Researcher: How does a nanobody hold a surface where greasy side chains lie among charged and polar ones? That is the problem at this site on ApaG, the Co2+/Mg2+ efflux protein from Flavobacteriales.

The target sequence: MTTALNSGIIISVDSRYEEKFSNPIAKLYLFSYGIRIENKNEGAIQLISRYWKITDSNTHEREVKGEGVIGEKPIIKPGESYTYRSSCDFTTDMGKMSGYYVMKNLESGLNFNVEIPEFSLIVPYKLN

The starting nanobody: QVQLVESGGGLVQAGGSLRLSCTASGRISDNLIVAWFRQAPGKEREFLATVYFRNGSTYYMDSVKGRFTISRDKGKNTVYLQMDSLKPEDTAVYYCTAVFISRDFREYWGQGTQVTVSS

The predicted pose of the binder on its target:
Amino acid sequence: MTTALNSGIIISVDSRYEEKFSNPIAKLYLFSYGIRIENKNEGAIQLISRYWKITDSNTHEREVKGEGVIGEKPIIKPGESYTYRSSCDFTTDMGKMSGYYVMKNLESGLNFNVEIPEFSLIVPYKLN
Amino acid sequence: QVQLVESGGGLVQAGGSLRLSCTASGRISDNLIVAWFRQAPGKEREFLATVYFRNGSTYYMDSVKGRFTISRDKGKNTVYLQMDSLKPEDTAVYYCTAVFISRDFREYWGQGTQVTVSS
């Protein structure tokens, strides 16, 4: 699990290899990742959009940009958390993800970025 | 949301064949991976096979390799499990399950379909 504090927001990430839905012979390595977003600010925030940089172990990079997360733009009240889980596929058995969320402070109306800490996605047998 | 509905179960004699279907409805895209599981009375749920909707690639557990074939029809949002050379040990409730890549990661499950293989 990887955790970072930025702009009064705590981002925690856990990742997991999804063996039963992967197919290494077909070069399909599926990982899920869980994100916890905790609002330590005094005002409510809204998650507006996400940006991901996804780097494969063969050095190929791709970007993902999108509105919200998992089809939602959650509002997170002071002291509350929002949790979601998503997935990413690779053609090799390891890679990494990093990025940021665009958040909106609902009291000021101003947008701000919250960095997502870089995390690795490694098939367990590679960790030895 | 996504719903999965299995069909095609029933009673069959040993050595016979059945074809199970799993039809997905709701917010569907081709980044879907579908798997078949089964659960026999008094046993833990057993993974059998997967297919990736986008490209049709498949994976099988050794216990069913050569006897079972998983396939998909993208036009019908349907996955099939062709089961040949059935044995009494194949008697179980069969479930399809699915996950999406790059969407909310949750396992969607059907209600199951009973397969009974008589000796």

Modeller: It has to cover the greasy patches without stranding polar groups away from water. Every structure and binding effect here is computed, not measured. Numbering is sequential along each chain, with no antibody scheme.

Researcher: In the first step, do T50E and F105D weaken or strengthen the binder's grip?

Modeller: They weaken it greatly, by prediction, and no reliable pose emerges. T50, in CDR2, only grazes target K20. But F105, in CDR3, lies against target E18, S32 and R85 through S87, and pairs its backbone with R85. Aspartate removes that ring and puts a charge near E18, a plausible cost, though the changes come together.

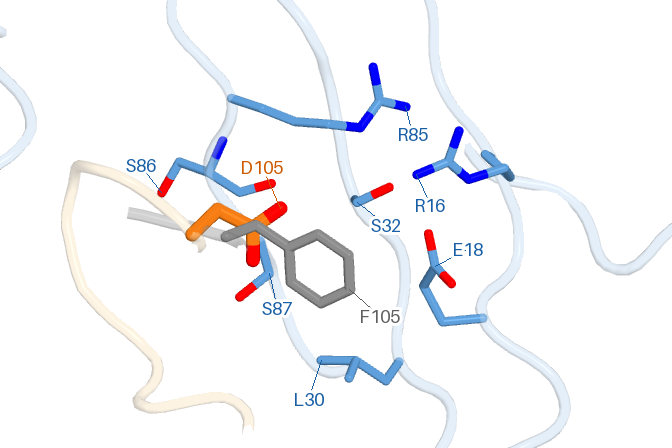
F105D, laid onto the earlier pose near target E18, S32 and R85, with the old side chain gray, the new one orange and target residues blue. These views use one predicted model apiece and draw its polar contacts as dashes; some don't hold up in repeat predictions, and the text doesn't count them.

Researcher: What is your best estimate for R103K with F105I, both in CDR3?

Modeller: Weaker binding, by this estimate, and the pose shifts. Position 103 trades its backbone hydrogen bond to target S86 for contact with I70. Isoleucine at 105 reaches target F21 and L30 but loses S32, S86 and the pairing with R85. Contacts come and go elsewhere, but the loop seems less well anchored to the target's strand.

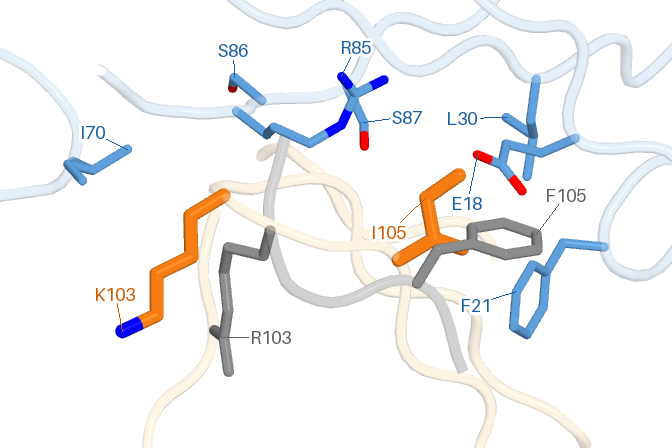
F105I and R103K near target F21, I70 and S86, with the old binder laid onto the new pose.

Researcher: Does S102G make it bind better?

Modeller: No, predicted binding stays about the same. This CDR3 residue hydrogen-bonds to target S87 through its backbone, which glycine does too, so the serine hydroxyl appears dispensable. The starting design remains the current lead.

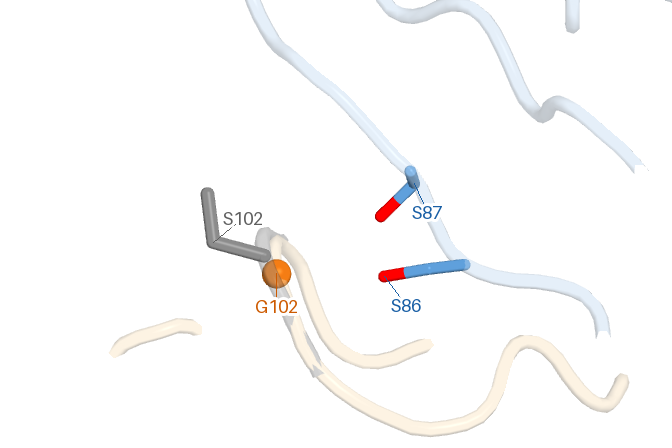
S102G beside target S86 and S87.

Researcher: Is A35I with T97M worth it?

Modeller: Probably not; binding is predicted to fall steeply, with no dependable pose. A35 in CDR1 skims target F21, and T97 in CDR3 rests against the same ring. Enlarging both may leave it too little room.

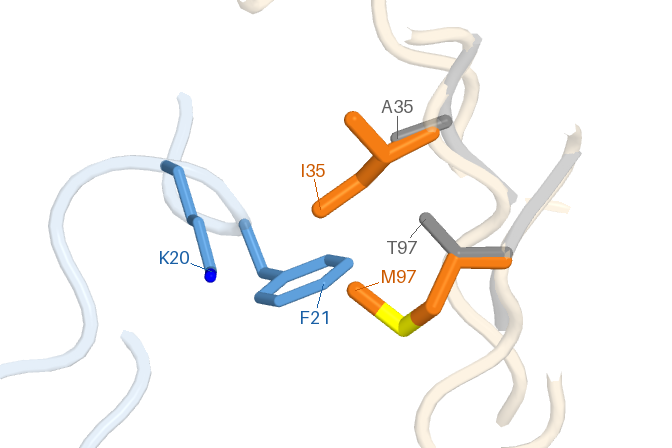
A35I and T97M, laid onto the earlier pose near target K20 and F21.

Researcher: Do Y52F and F105A weaken binding?

Modeller: Yes, severely in the prediction, and the binder cannot be placed with confidence. Y52, in CDR2, leans on target L28 and loses only a hydroxyl. Position 105 loses its whole ring, which looks the likelier cause, though neither change is isolated.

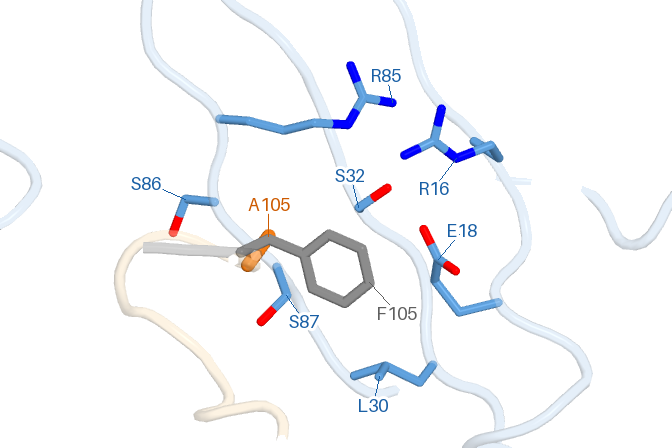
F105A near target E18, S32, R85 and S87.

Researcher: Which way do T97N and D104G move the grip?

Modeller: Toward a much weaker predicted grip, again without a credible pose. Asparagine puts a polar amide where T97 meets target F21, while glycine removes the side chain touching target I70 and may loosen CDR3. Either could be responsible.

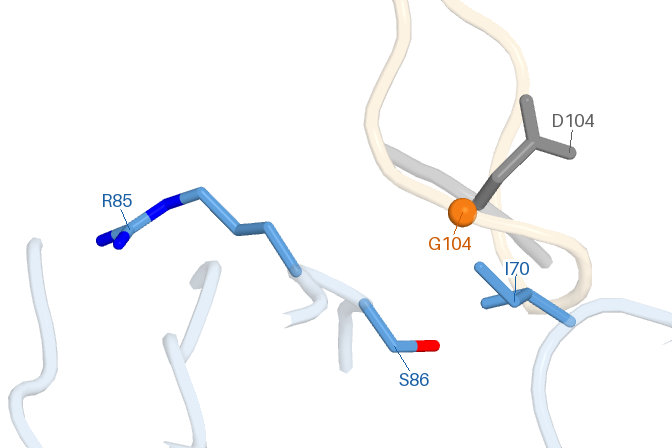
D104G near target I70, R85 and S86.

Researcher: Could you estimate the effect of Y52V with I101K?

Modeller: A large loss, by this estimate, and no trustworthy pose. Valine drops the ring that meets target L28. I101, in CDR3, sits against target L30 and D89. Lysine might seem a partner for that acid, but it could also bring charge onto the greasy L30.

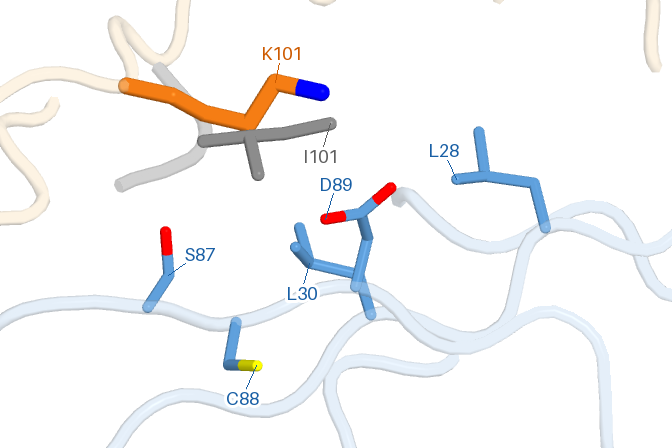
I101K, laid onto the earlier pose near target L28, L30 and D89.

Researcher: Does T50E alone improve binding?

Modeller: No, it is predicted to bind worse. Glutamate only brushes target K20 through N23, forming no salt bridge with the lysine, and binder F105 loses contact with target S87. A partly buried, unpaired charge may be the cost. The loss is milder than in the first step, suggesting that F105D added damage there.

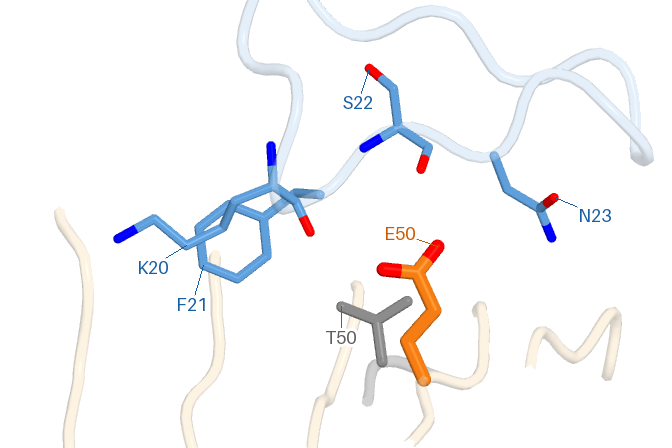
T50E near target K20, F21, S22 and N23.

Researcher: Is D104E worth making?

Modeller: Probably, yes. A gain in binding is predicted, and this becomes the current lead. Both acids touch target I70, so the contacts don't explain it. Glutamate's extra methylene may fit against the isoleucine better while leaving the charge freer to reach water.

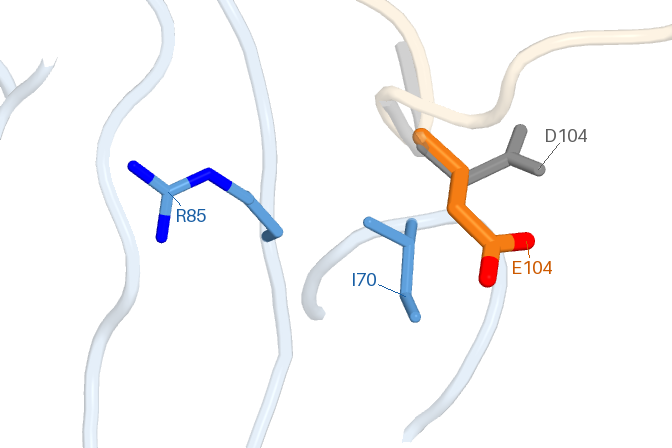
D104E near target I70 and R85.

Researcher: With E104 in place, does S102G weaken binding?

Modeller: No, modelled binding looks essentially unaffected. The backbone bonds to target S87 persist, and framework F47 slips off target K20 at no evident cost. The current lead keeps its serine.

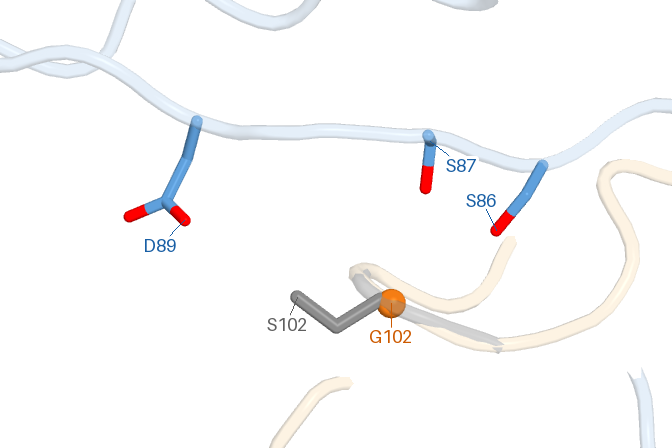
S102G near target S86, S87 and D89.

Researcher: Does I33L, in CDR1, loosen or tighten the grip?

Modeller: It loosens it, in the prediction. In the current lead, I33 contacts target F21; leucine keeps that and adds L28. The contacts therefore don't account for the loss, although isoleucine's branching close to the backbone may suit this position better.

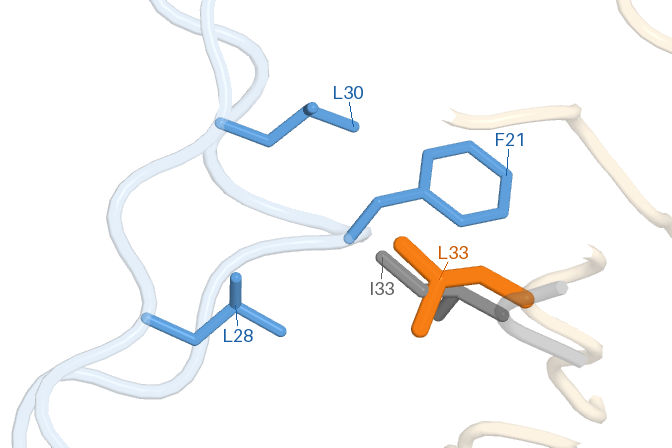
I33L near target F21, L28 and L30.

Researcher: What is your estimate for S57R, in CDR2?

Modeller: Binding weakens, by this estimate. Serine lightly touches target N23 and A26. Arginine settles against A26 but gains no salt bridge, and binder F47 leaves target K20. One small contact may not repay restraining a long, charged side chain.

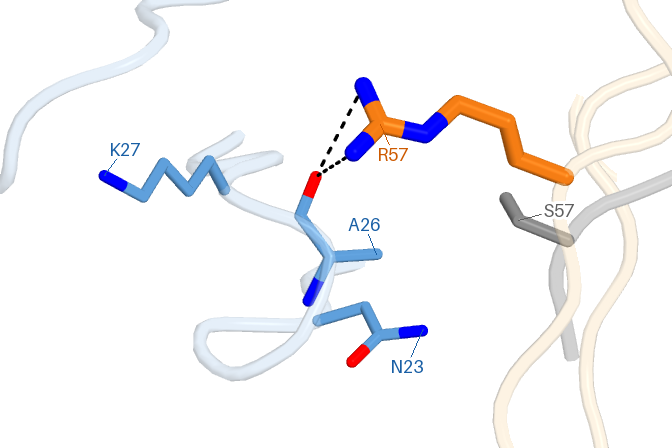
S57R near target N23, A26 and K27.

Researcher: Do F100Y and I101L give better binding?

Modeller: No, predicted binding is far worse. Position 100 loses its backbone hydrogen bond to target S87, and binder S102 loses its backbone pairing with that residue. Leucine keeps target L30 but lets go of D89. Conservative as they look, together these changes seem to unseat CDR3.

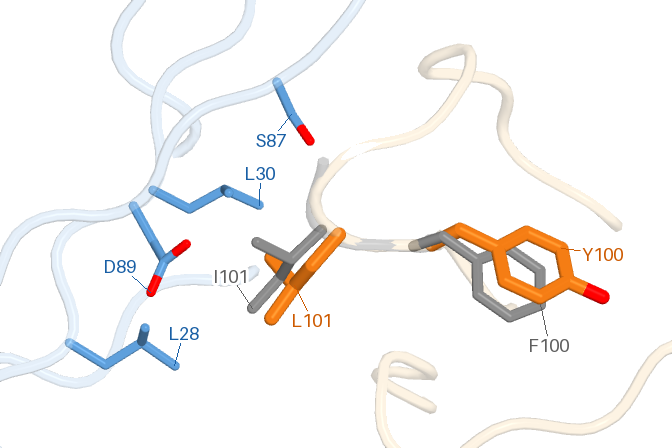
F100Y and I101L near target L30, S87 and D89.

Researcher: Would T58A with F105W be worthwhile?

Modeller: Probably, since binding is predicted to rise, and both carry forward into the current lead. Position 58, in CDR2, bonds to target N23 through its backbone, which alanine preserves. Tryptophan retains phenylalanine's contacts and the pairing with target R85, and extends to F21 and L30. The broader ring is an appealing explanation, but T58A may contribute.

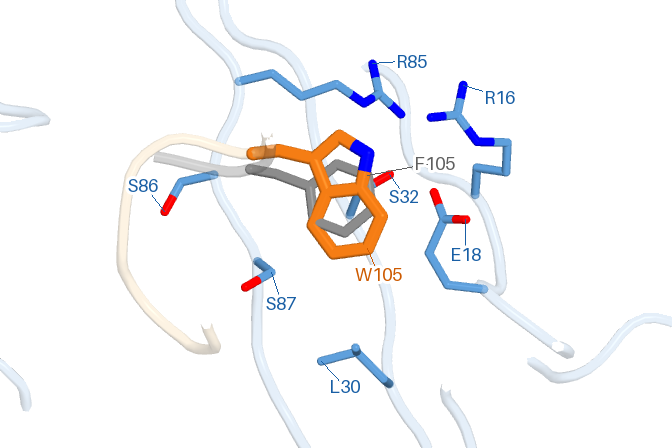
F105W near target E18, L30, S32 and R85.

Researcher: Do I101Y and W105F weaken binding?

Modeller: Yes, sharply, as modelled. Returning to phenylalanine gives up target F21 and L30, while tyrosine makes only glancing contact with L30, S87 and D89. Binder I33 also loses target L28, and A35 loses F21. Earlier leads accommodate F105, so I suspect a poor fit for tyrosine compounds the loss.

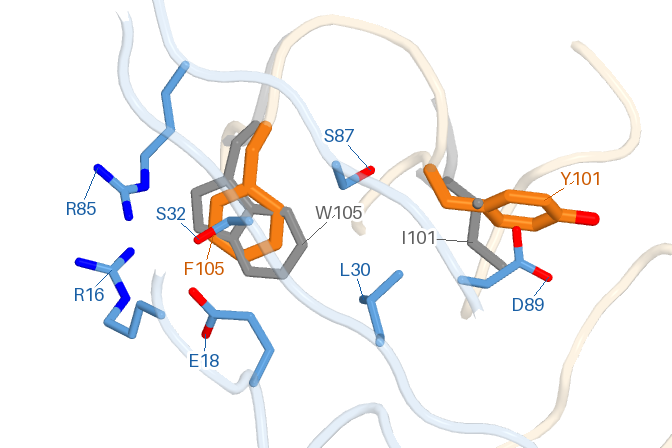
I101Y and W105F near target E18, L30, S87 and D89.

Researcher: Do S102G and E104P strengthen or weaken the grip?

Modeller: They weaken the predicted grip considerably. Proline still touches target I70, but position 102 loses its backbone pairing with S87, and binder F100 and R103 lose their bonds to S87 and S86. Binder I101 leaves target L30, while Y59 gains I25. As S102G alone is neutral in earlier leads, proline's constrained backbone is the likelier disturbance.

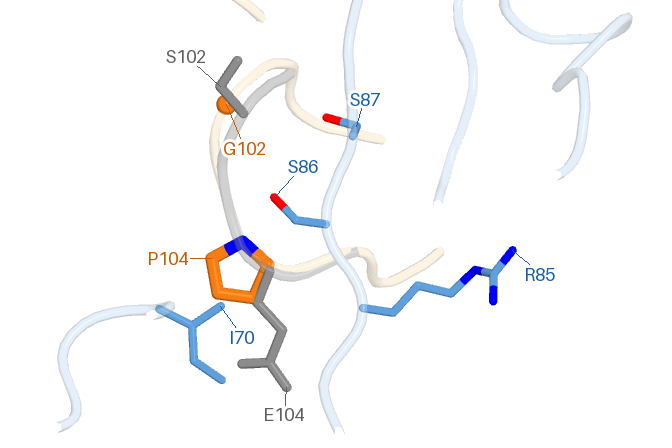
S102G and E104P near target I70, S86 and S87.

Researcher: And your estimate for V99F with S102G?

Modeller: Much weaker, by this estimate. At CDR3 position 99, phenylalanine adds target L30 to valine's contact with F21. Yet G102 loses the backbone pairing with target S87, binder F100 loses its bond there, and Y59 leaves target N23. The extra bulk may prop the loop away from the strand.

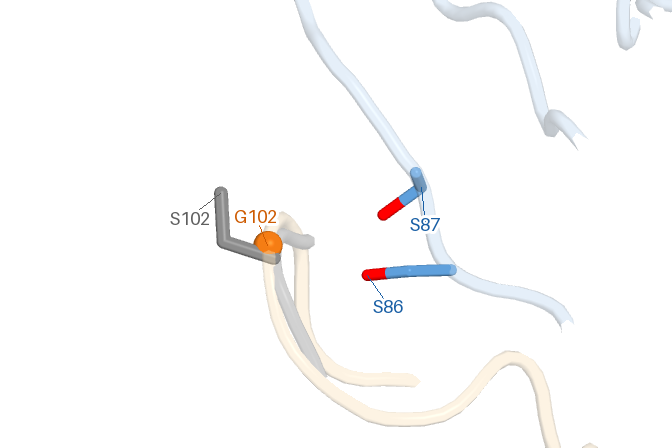
S102G, from the variant also carrying V99F, beside target S86 and S87.

Researcher: Does Y52W with S102G make it bind better?

Modeller: Yes, predicted binding goes up, and both changes are kept. Tryptophan retains target L28, adds F21 and D89, and hydrogen-bonds to the F21 backbone, presumably through its ring NH. G102 keeps its bonds to S87 and adds one to S86. Binder R54 gains a salt bridge with target D89, although I33 loses L28. Glycine's earlier neutrality points toward tryptophan, but Y52W is never tested alone.

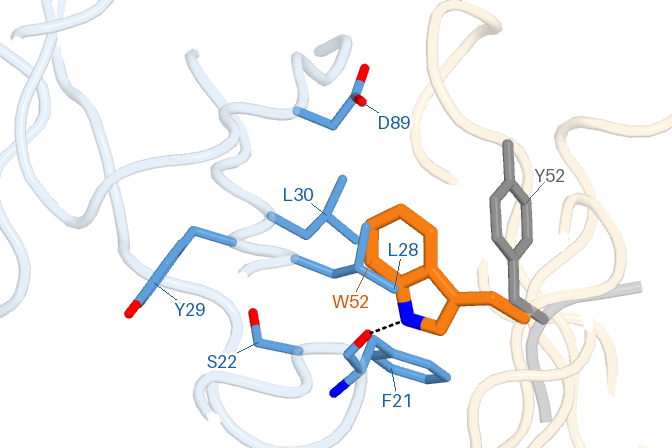
Y52W near target F21, L28 and D89.

Researcher: Which design is best overall?

Modeller: That one, carrying Y52W, T58A, S102G, D104E and F105W. It is predicted to bind far better than the starting nanobody, and its modelled interface is confident.

Its sequence: QVQLVESGGGLVQAGGSLRLSCTASGRISDNLIVAWFRQAPGKEREFLATVWFRNGSAYYMDSVKGRFTISRDKGKNTVYLQMDSLKPEDTAVYYCTAVFIGREWREYWGQGTQVTVSS

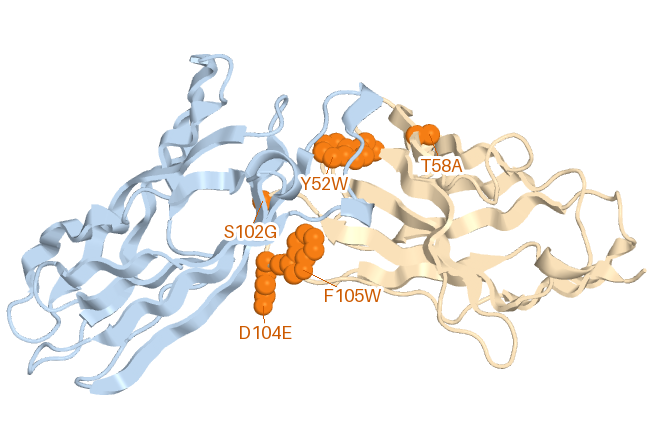
The final complex, with the target pale blue, the binder pale orange and the side chains that differ from the start as orange spheres.

Researcher: So what does this target want from a binder?

Modeller: The predictions favor broad aromatic cover for target F21, L28 and L30, with tryptophans at binder positions 52 and 105. Around them they favor the existing smaller side chains: I33, A35, V99 and I101. They also favor a CDR3 backbone hydrogen-bonded along target R85 through S87, with serine or glycine at 102 and glutamate at 104 against I70. In CDR2, the backbone at 58 holds target N23, and R54 pairs with D89.

They disfavor glutamate at 50, arginine at 57 and leucine at 33. With less certainty, because those changes come in pairs, they argue against shrinking 105, replacing I101, putting proline at 104 or adding bulk at 35, 97 and 99. Extra contact seems to help only while CDR3 stays seated on the target's strand.